The starting design is a minibinder of 64 residues, set against the target [Ribosomal protein bS18]-alanine N-acetyltransferase from Actinomycetaceae, an enzyme that acetylates the N-terminal alanine of a ribosomal protein. The target sequence, which may be one domain of the full protein, reads: MEDRQALVTLEQEIFPEDPWTTGMIAQELSSGRSVYFGVCVNDDAVAPPVLYGYAGIALGIDADVMTMGVLPDFRGRGLGRVLMDALIDVARRWGSERVFLEVRESNAAAISLYENSGFEVVGRTKGYFRNPREDALNMRLIVR

The starting binder reads: MSIKGLQKTIKKLLSKMELIDKKVDKDGTIEYKYREYDEENDVNIYLYKIKKDGITLYILFPEN

In silico complex, binder last:
């Protein structure tokens, strides 16, 4: 179940009610050094946001992208680039030296986005993804 | 966290967080900074709302 991007684009309602308190949010953010990003288009200032894409990164000298995705109907509008640039910028400002991610080897669009952002393939993990089972490409960005 | 989970979290935070800073850059970028102190975990939670070129980016992280 460790599909960080493909399953995000097939979004499911896993938590229909909102179980999050402010304390749970603070604990999640603090315990993992996690930063979350949400993006929308043509947002009104007062309307509650409707997110078209999101990302998350666990910060560290070796940072890990935990998730990254844009809803299918909103792809092709540069939202993936906005998210990717933001998470790299946050990692750089934090002092990360490297950023890592895993991507399904079949996900050509995501791989292209990552390569255009400076990520390089550095390995492969057999059977990393499930449902369906698929190998991951391990990709790394060296932060300048 | 799922995209729906993040959306609900941002909605909840915007309804209760204090706006502590607003910046407008020459290129029309507007940046809002919201903060809430969480006593239970003794941390500040920050939400940034950045509006540029018809796109709004939310960034949610702690500051320890």
């Amino acid at each position: 179940m460790e599909d960080r991007q493909a399953l995000v684009t097939l979004e499911q309602e896993i938590f229909p009610e909102d179980p999050w308190t402010t304390g749970m949010i603070a604990q999640e953010l603090s315990s993992g050094r996690s930063v979350y990003f949400g993006v929308c288009v043509n947002d009104d200032a007062v309307a509650p946001p409707v997110l078209y894409g999101y990302a998350g990164i666990a910060l560290g000298i070796d940072a890990d992208v935990m998730t990254m995705g844009v809803l299918p109907d909103f792809r092709g509008r540069g939202l993936g680039r906005v998210l990717m640039d933001a998470l790299i910028d946050v990692a750089r400002r934090w002092g990360s030296e490297r950023v890592f991610l895993e991507v399904r080897e079949s996900n050509a669009a995501a791989i292209s986005l990552y390569e255009n952002s400076g990520f390089e393939v550095v390995g492969r993990t057999k059977g990393y993804f499930r449902n369906p089972r698929e190998d991951a490409l391990n990709m790394r960005l060296i932060v300048r | 966290m799922s995209i729906k989970g993040l959306q609900k979290t941002i909605k909840k935070l915007l309804s209760k967080m204090e706006l502590i800073d607003k910046k407008v850059d020459k290129d029309g970028t507007i940046e809002y900074k919201y903060r809430e102190y969480d006593e239970e975990n003794d941390v500040n939670i920050y939400l940034y709302k950045i509006k540029k070129d018809g796109i709004t980016l939310y960034i949610l992280f702690p500051e320890n």

Every pose described here is a model, and the effect of each mutation is inferred from how a structure predictor judges the interface, not from any experiment.

The binder sits on the target in two main ways. Its first helix lies over the target's loops: Ile3, Leu6, Gln7 and Ile10 reach Leu51 and its neighbors, while Thr9 and Leu13 touch Ile25. Its last strand runs beside a target strand, with backbone hydrogen bonds from Gly54, Thr56, Tyr58 and Leu60 to the target's Asn42, Cys40, Gly38 and Tyr36. Between these, Asp38, Asn41 and Ile45 meet the target helix around Thr22 to Gln27. Each variant below is built on the best design so far, called the template, and replaces it only if it is predicted to be better.

The first variant combines Gln7 to Met with Gly54 to Leu. On the helix, Gln7 lies against the target's Pro49, Val50 and Leu51, and its side chain hydrogen-bonds to the backbone of Leu51. Gly54, in the loop before the last strand, shares a backbone hydrogen bond with the target's Asn42. The pair is predicted to be strongly harmful, and the template stays as it is. The model finds no dependable placement for either new residue. Leucine's added bulk where glycine had no side chain may be part of the reason, though the two mutations are not separated.

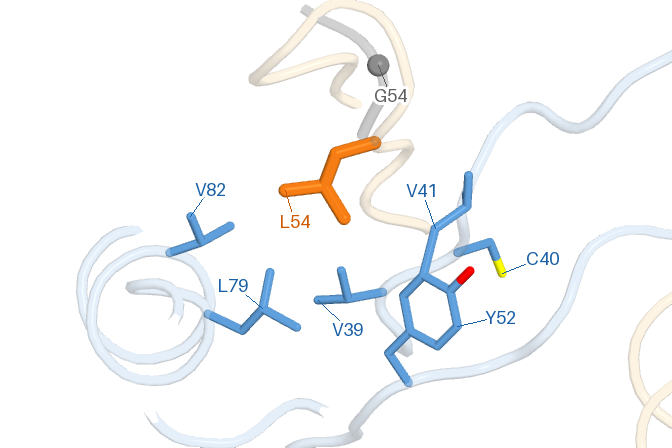
Close-up of Gly54 to Leu, with the old side chain gray, the new one orange and target residues including Val39, Cys40, Val41 and Leu79 in blue. Throughout, dashed lines are the polar contacts of just the one model drawn; the discussion ignores those that don't recur across predictions.

Next come Met1 to Arg and Lys8 to Asn. Met1, in the loop at the start of the chain, touches the target's Trp20 and Tyr36; Lys8, on the helix, has no steady partner. This variant comes out behind in the prediction, so the template is unchanged. Arg1 gains a salt bridge with the target's Glu28 and keeps Trp20, but loses Tyr36. Asn8 is as idle as the lysine was. The new charge pairing probably doesn't repay the lost nonpolar contact.

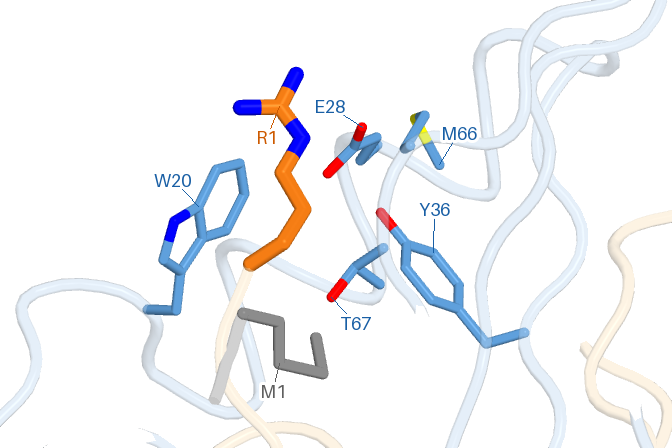
Close-up of Met1 to Arg, with the target's Trp20, Glu28 and Tyr36 among the residues drawn.

Two helix leucines then become phenylalanine: Leu6 to Phe and Leu13 to Phe. Leu6 nestles among the target's Tyr36, Leu51 and Tyr54, and Leu13 touches Ile25. The prediction calls the pair harmful, and the template is kept. Phe6 now meets Phe37 and Gly38 but gives up Tyr54, while Phe13 holds on to Ile25. Nearby, Ile3 loses Leu71, Gln7 loses Pro49 and Asn41 loses Gln27. The larger rings may disturb a fit that suited leucine, at one position or both.

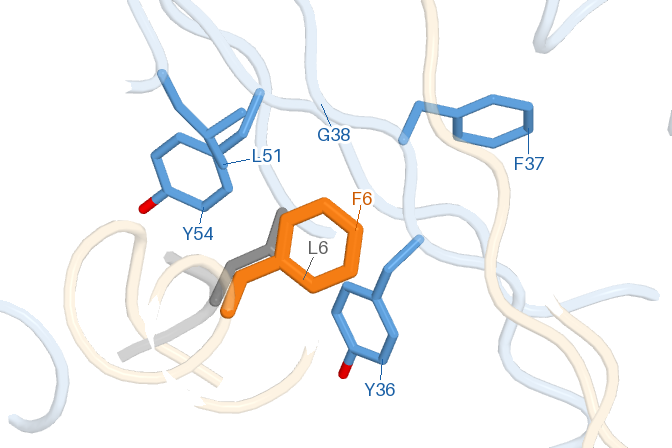
Close-up of Leu6 to Phe, with the target's Tyr36, Phe37, Gly38, Leu51 and Tyr54.

The following variant carries Lys4 to Leu and Leu13 to Asn. Lys4 is on the helix without a steady target contact; Leu13 again sits by the target's Ile25. It comes out behind the template, which carries on. Leu4 finds no partner either, and Asn13 has only a faint contact with Ile25. Some hydrogen bonds appear elsewhere, from Gln7 to the backbone of Pro49 and from Glu36 to Thr22, without rescuing the result. Polar asparagine is likely a poorer neighbor for isoleucine than leucine is.

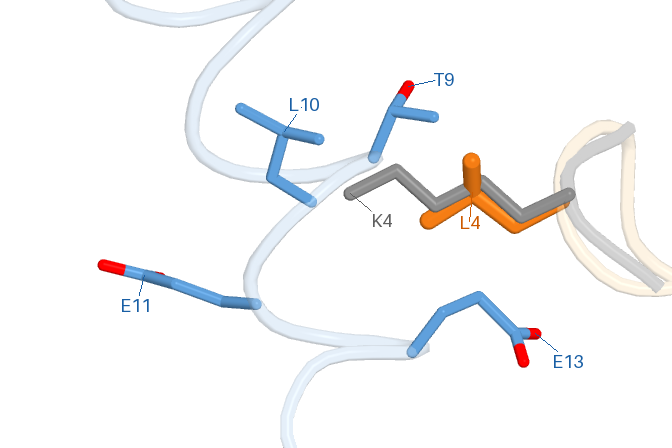
Close-up of Lys4 to Leu, with the target's Thr9, Leu10, Glu11 and Glu13.

Now Ile3 to Val is paired with Glu40 to Asp. Ile3, near the start of the helix, reaches the target's Leu51, Gly53, Tyr54 and Leu71. Glu40, in a loop, only grazes Gly23. The two together are predicted to be harmful, and neither is carried forward. Val3 retains Tyr54 alone, and Asp40 touches nothing steadily. Both new side chains are shorter than the old ones, and the loss at position 3 is the larger, so reach is the probable problem there.

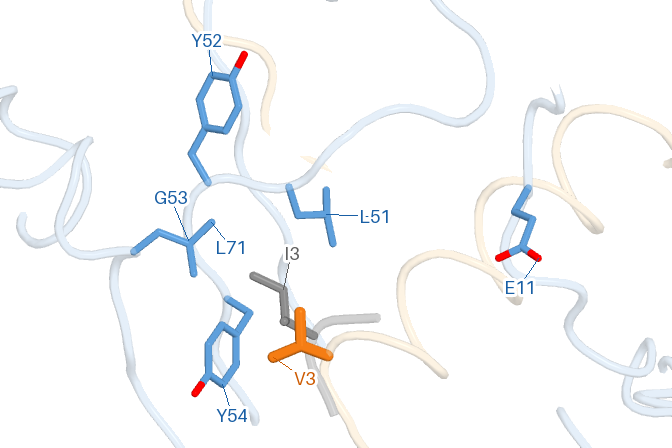
Close-up of Ile3 to Val, with the target's Leu51, Gly53, Tyr54 and Leu71 among the residues drawn.

Another variant has Asn41 to Lys and Ile59 to Phe. The side chain of Asn41, a loop residue, hydrogen-bonds to the backbone of the target's Gly23 and also touches Ala26 and Gln27. Ile59, on the last strand, rests against Phe37. This is a large step backward in the prediction, and the template stands. Lys41 still meets Ala26 and Gln27 but has lost the hydrogen bond, while Phe59 keeps Phe37. Leu60 also loses Leu29. The missing hydrogen bond is one plausible cost, but the phenylalanine can't be cleared of blame.

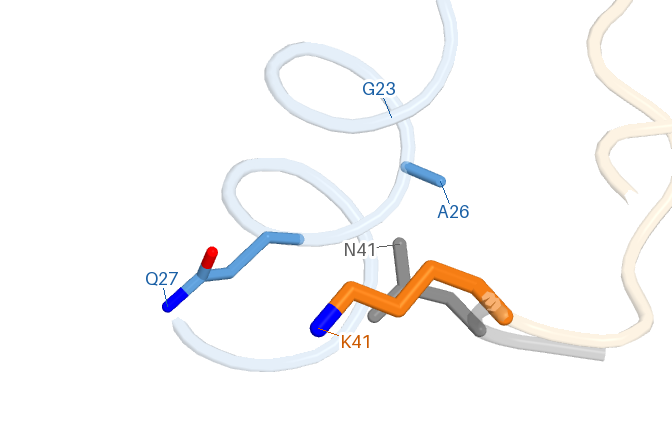
Close-up of Asn41 to Lys, with the target's Gly23, Ala26 and Gln27.

Positions 7 and 54 return with different replacements, Gln7 to Gly and Gly54 to Asn. As before, Gln7 covers Pro49 to Leu51 and bonds to the backbone of Leu51, and Gly54 pairs through its backbone with Asn42. The change is predicted to be harmless: the variant is about level with the template, which is therefore kept. Gly7 is left with a trace of contact to Leu51. Asn54 preserves the backbone bond and adds contact with Val41. That gain may offset the loss at position 7, though the pair can't show it.

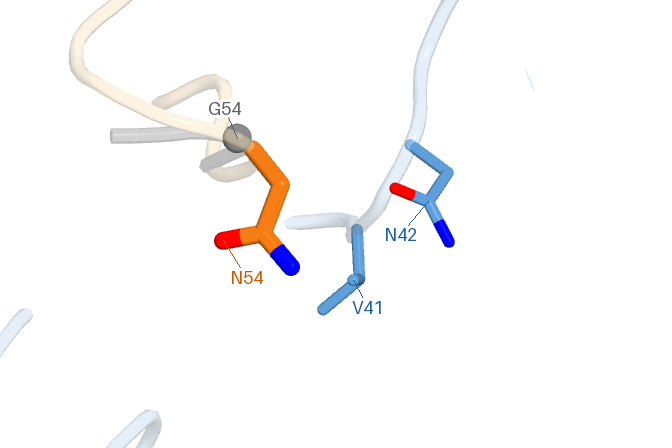
Close-up of Gly54 to Asn, with the target's Val41 and Asn42.

Next are Lys4 to Asp and Thr56 to Arg. Lys4 has no steady contact, whereas Thr56, on the last strand, shares a backbone hydrogen bond with the target's Cys40 and touches Cys40 and Asp43. The prediction falls sharply, and the template remains. Neither Asp4 nor Arg56 receives a trustworthy position. Arginine might have been expected to like Asp43, so charge doesn't explain the result; its size, much greater than threonine's, may.

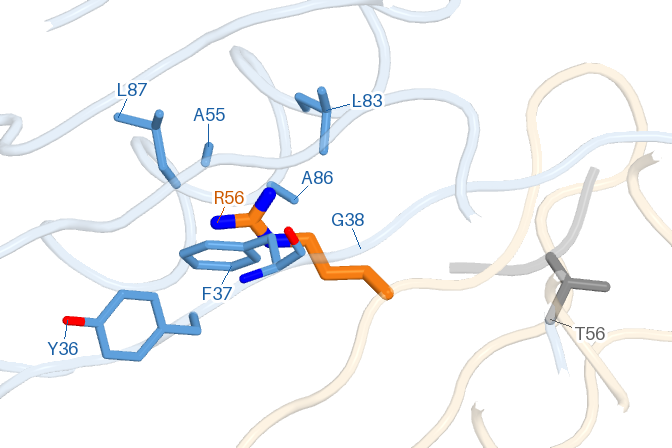
Close-up of Thr56 to Arg, laid onto the earlier design's pose, with the target's Tyr36, Phe37, Gly38 and Leu83 among the residues drawn.

Met1 to Arg now appears together with Gly54 to Leu. In the template, Met1 touches Trp20 and Tyr36, and Gly54 has its backbone bond to Asn42. The combination is predicted to be very harmful, and the template doesn't change. The model can't settle either residue. Gly54 to Leu has now been present in two steep declines, each time with a different partner, which fits the idea that bulk is unwelcome there without proving it.

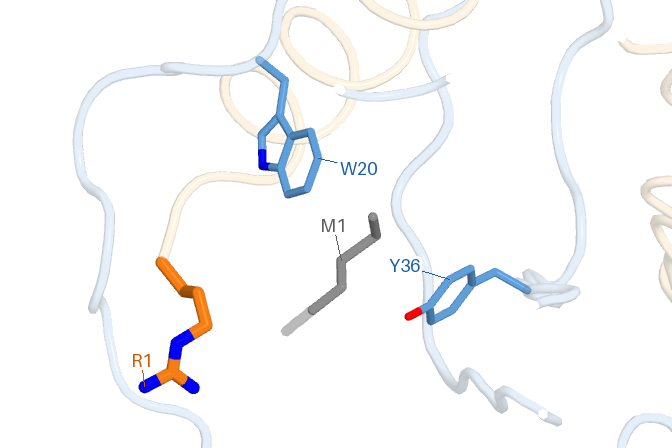
Close-up of Met1 to Arg, laid onto the earlier design's pose, with the target's Trp20 and Tyr36.

A further variant joins Ile10 to Asp with Pro62 to Met. Ile10, on the helix, lies against the target's Leu51; Pro62, at the end of the last strand, touches Leu29 and Ser30. It lands far behind the template, which is retained. Met62 keeps both of proline's contacts, but Asp10 hardly reaches Leu51, and Asn41 loses its hydrogen bond to Gly23. A negative charge facing a greasy leucine is the likelier fault.

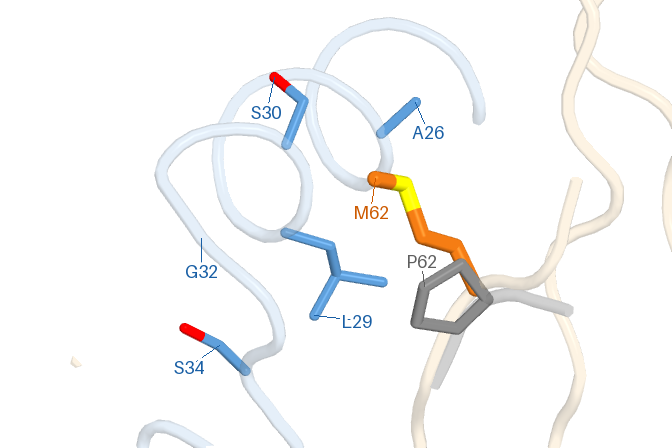
Close-up of Pro62 to Met, with the target's Ala26, Leu29 and Ser30 among the residues drawn.

On the last strand, Leu57 to Gln is combined with Phe61 to Leu. Leu57 makes light contact with the target's Phe37, Gly38, Leu83 and Ala86, and Phe61 lies on Val35. The prediction puts this variant behind, so both old residues stay. Gln57 makes similarly light contacts, now including Val39 and Val82, and Leu61 still meets Val35. The contacts hardly account for the drop, though a polar side chain among mostly nonpolar neighbors is a reasonable suspect.

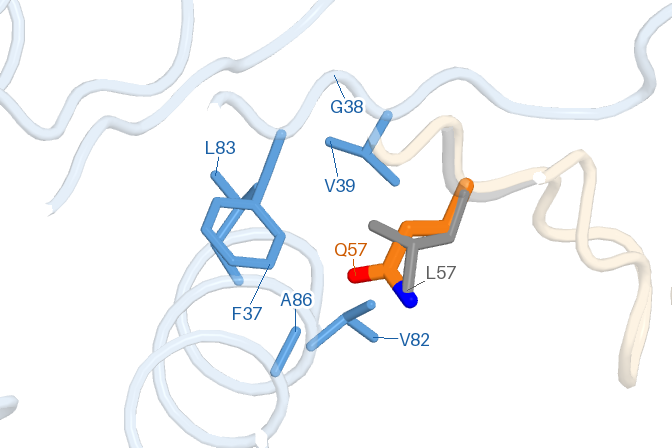
Close-up of Leu57 to Gln, with the target's Phe37, Gly38, Val82, Leu83 and Ala86 among the residues drawn.

Two helix isoleucines are then trimmed, Ile3 to Val and Ile10 to Val. Ile3 spans Leu51, Gly53, Tyr54 and Leu71, and Ile10 touches Leu51. The trimmed helix is predicted to be worse, and the template holds. Val3 again keeps only Tyr54, Val10 merely brushes Pro49, and Gln7 loses its contacts with Pro49 and Val50. The shorter side chains probably leave the target's nonpolar surface less well covered.

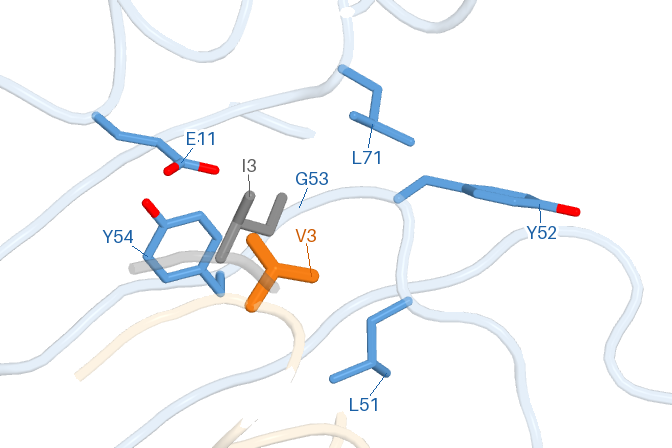
Close-up of Ile3 to Val, with the target's Leu51, Tyr52, Gly53 and Tyr54 among the residues drawn.

Tyrosine is the newcomer in Leu6 to Tyr and Val43 to Tyr. Leu6 sits among Tyr36, Leu51 and Tyr54; Val43, on the binder's third strand, lightly touches Ala26 and Ser30. The double mutation comes out behind, leaving the template as it was. Yet Tyr6 hydrogen-bonds to the backbone of Tyr36 and meets Phe37 and Gly38, and Tyr43 covers Ala26, Leu29 and Ser30 and bonds to the backbone of Leu29. Contacts lost elsewhere include Leu60 with Leu29. The gains on paper don't explain the outcome; crowding by the larger side chains is only a possibility.

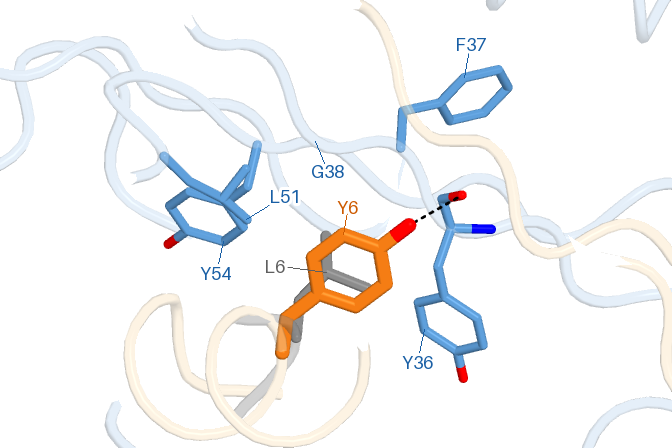
Close-up of Leu6 to Tyr, with the target's Tyr36, Phe37, Gly38, Leu51 and Tyr54.

Thr56 to Phe and Leu60 to Phe come next, both on the last strand. Thr56 pairs by backbone with Cys40 and touches Cys40 and Asp43, and Leu60 pairs with Tyr36 and touches Leu29. The prediction drops a long way, and the template survives. Neither phenylalanine is placed with confidence. Arginine and phenylalanine share little at position 56 except being much larger than threonine, so size is the simplest inference, with Phe60 a possible accomplice.

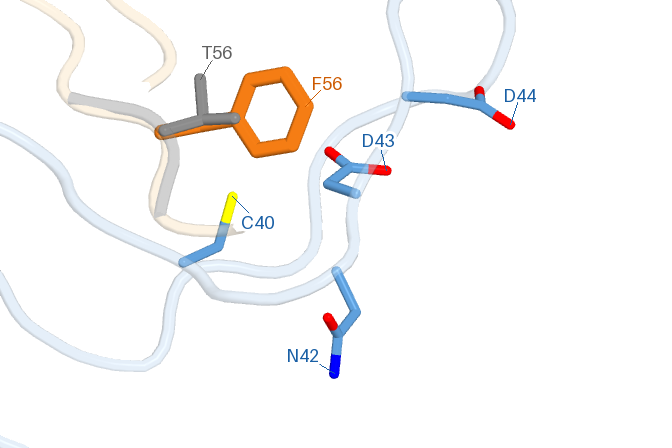
Close-up of Thr56 to Phe, with the target's Cys40, Asn42, Asp43 and Asp44.

In the next variant, Ile3 to Met is paired with Asp38 to Glu. Ile3 has its four contacts, Leu51, Gly53, Tyr54 and Leu71, and Asp38, on the binder's second strand, touches Thr22 and Ala26. This one comes out ahead in the prediction, so Met3 and Glu38 both enter the template. Met3 keeps all four contacts, and Glu38 keeps its two while adding Gly23. Ile55 loses Val82. Glutamate's longer side chain may help it reach Gly23, but the credit belongs to the pair.

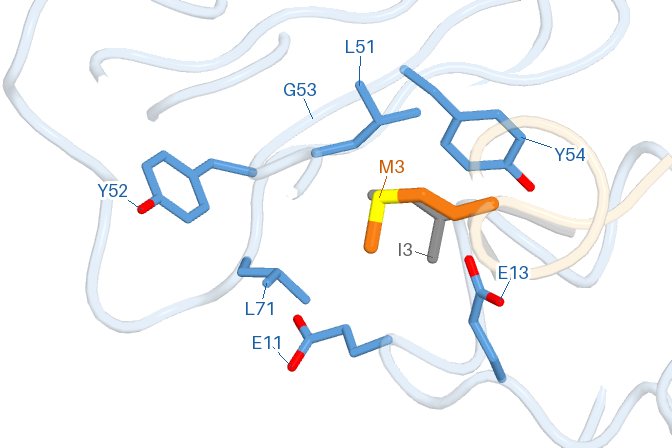
Close-up of Ile3 to Met, with the target's Leu51, Gly53, Tyr54 and Leu71 among the residues drawn.

With that template, Met1 to Ile and Met3 to Ala are tried. Met1 touches Trp20 and Tyr36, and Met3 covers Leu51, Gly53, Tyr54 and Leu71. The outcome is predicted to be harmful, and both methionines stay. Ile1 matches the old contacts, but Ala3 holds only Tyr54, while Leu6 loses Tyr54 and Gln7 loses Pro49 and Val50. Alanine is probably too small to cover what methionine covered.

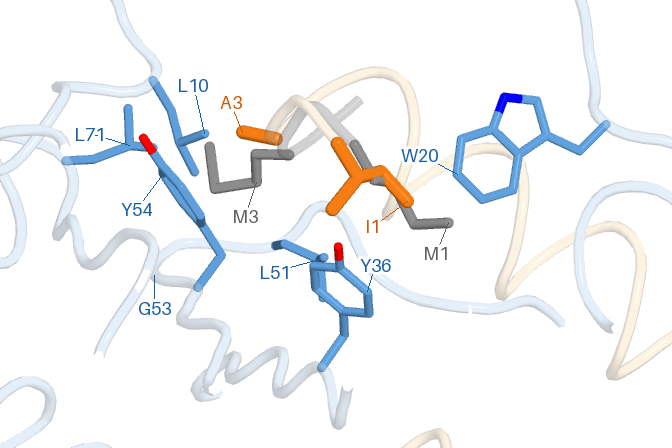
Close-up of Met1 to Ile and Met3 to Ala, with the target's Trp20, Tyr36, Leu51 and Tyr54 among the residues drawn.

Then Tyr58 to Trp is joined by Pro62 to Ala. Tyr58, in the middle of the last strand, pairs by backbone with Gly38 and touches Gly38 and Pro49; Pro62 rests on Leu29 and Ser30. The variant is predicted to be helpful, and Trp58 and Ala62 become part of the template. Trp58 has the same contacts as the tyrosine, and Ala62 keeps Leu29 but not Ser30. A few contacts elsewhere vanish, including Met1 with Trp20. The contacts don't explain the gain; tryptophan's larger aromatic surface is one possible source.

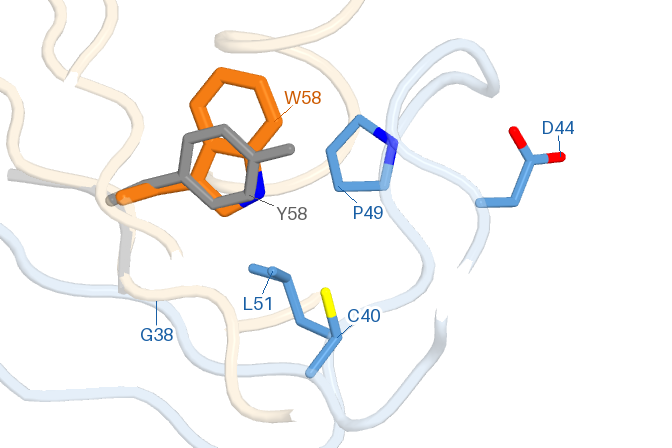
Close-up of Tyr58 to Trp, with the target's Gly38, Cys40, Pro49 and Leu51 among the residues drawn.

Last, Met1 to Ile is combined with Ile59 to Thr. Met1 now touches only Tyr36, and Ile59 lies against Phe37. The pair comes out behind, and neither mutation is kept. Both new residues hold the old contacts, so the contacts themselves offer no answer. Threonine is more polar than isoleucine, which may suit Phe37 less well.

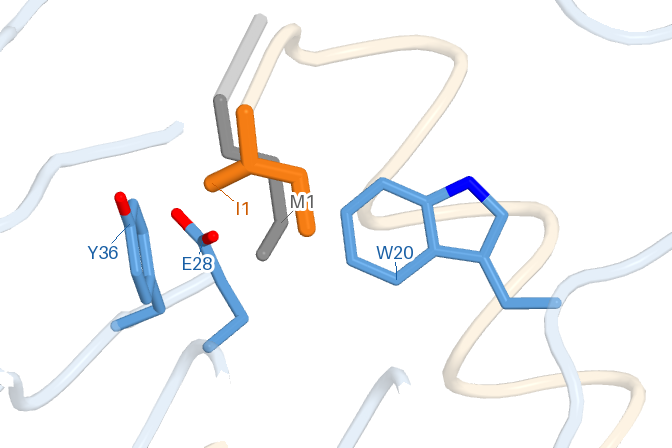
Close-up of Met1 to Ile, with the target's Trp20, Glu28 and Tyr36.

The best design is therefore the template with Met3, Glu38, Trp58 and Ala62, predicted to be far better than the start, with a confidently modelled interface: MSMKGLQKTIKKLLSKMELIDKKVDKDGTIEYKYREYEEENDVNIYLYKIKKDGITLWILFAEN

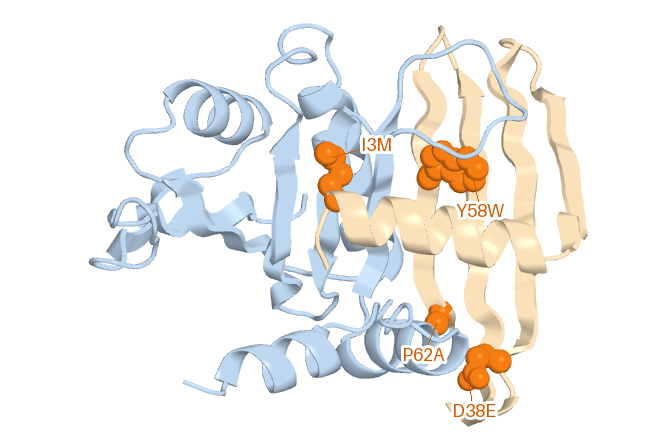
The whole final complex, with the target pale blue, the binder pale orange and the side chains that differ from the start shown as orange spheres.

Taken together, the predictions favor a binder that covers the target's Leu51 to Tyr54 region and Leu71 with a long, flexible or branched nonpolar side chain at position 3. Methionine was in a successful pair, while valine and alanine lost contacts and came out behind. Leucine at position 6 and isoleucine at position 10 look well suited to the surface around Leu51; larger aromatics at 6, and a shorter or charged residue at 10, all appeared in weaker variants. Position 13 likewise favors leucine beside Ile25.

On the last strand, the backbone pairing with Tyr36, Gly38 and Cys40 appears central. Position 56 favors something small like threonine, position 58 accepts a broad aromatic, and position 54 seems to tolerate asparagine but not leucine. Near Gly23, an acid at 38 and asparagine at 41 look favorable, and lysine at 41 gives up a hydrogen bond. Gln7 may be less essential than its contacts suggest, since glycine there, alongside Asn54, cost nothing overall. What to avoid, on this evidence, is bulk along the paired strand at 54 and 56, charge against Leu51, and shortened side chains on the helix. Because the mutations came in pairs, each of these lessons is a lead to test singly, and whether any of these designs binds remains unknown.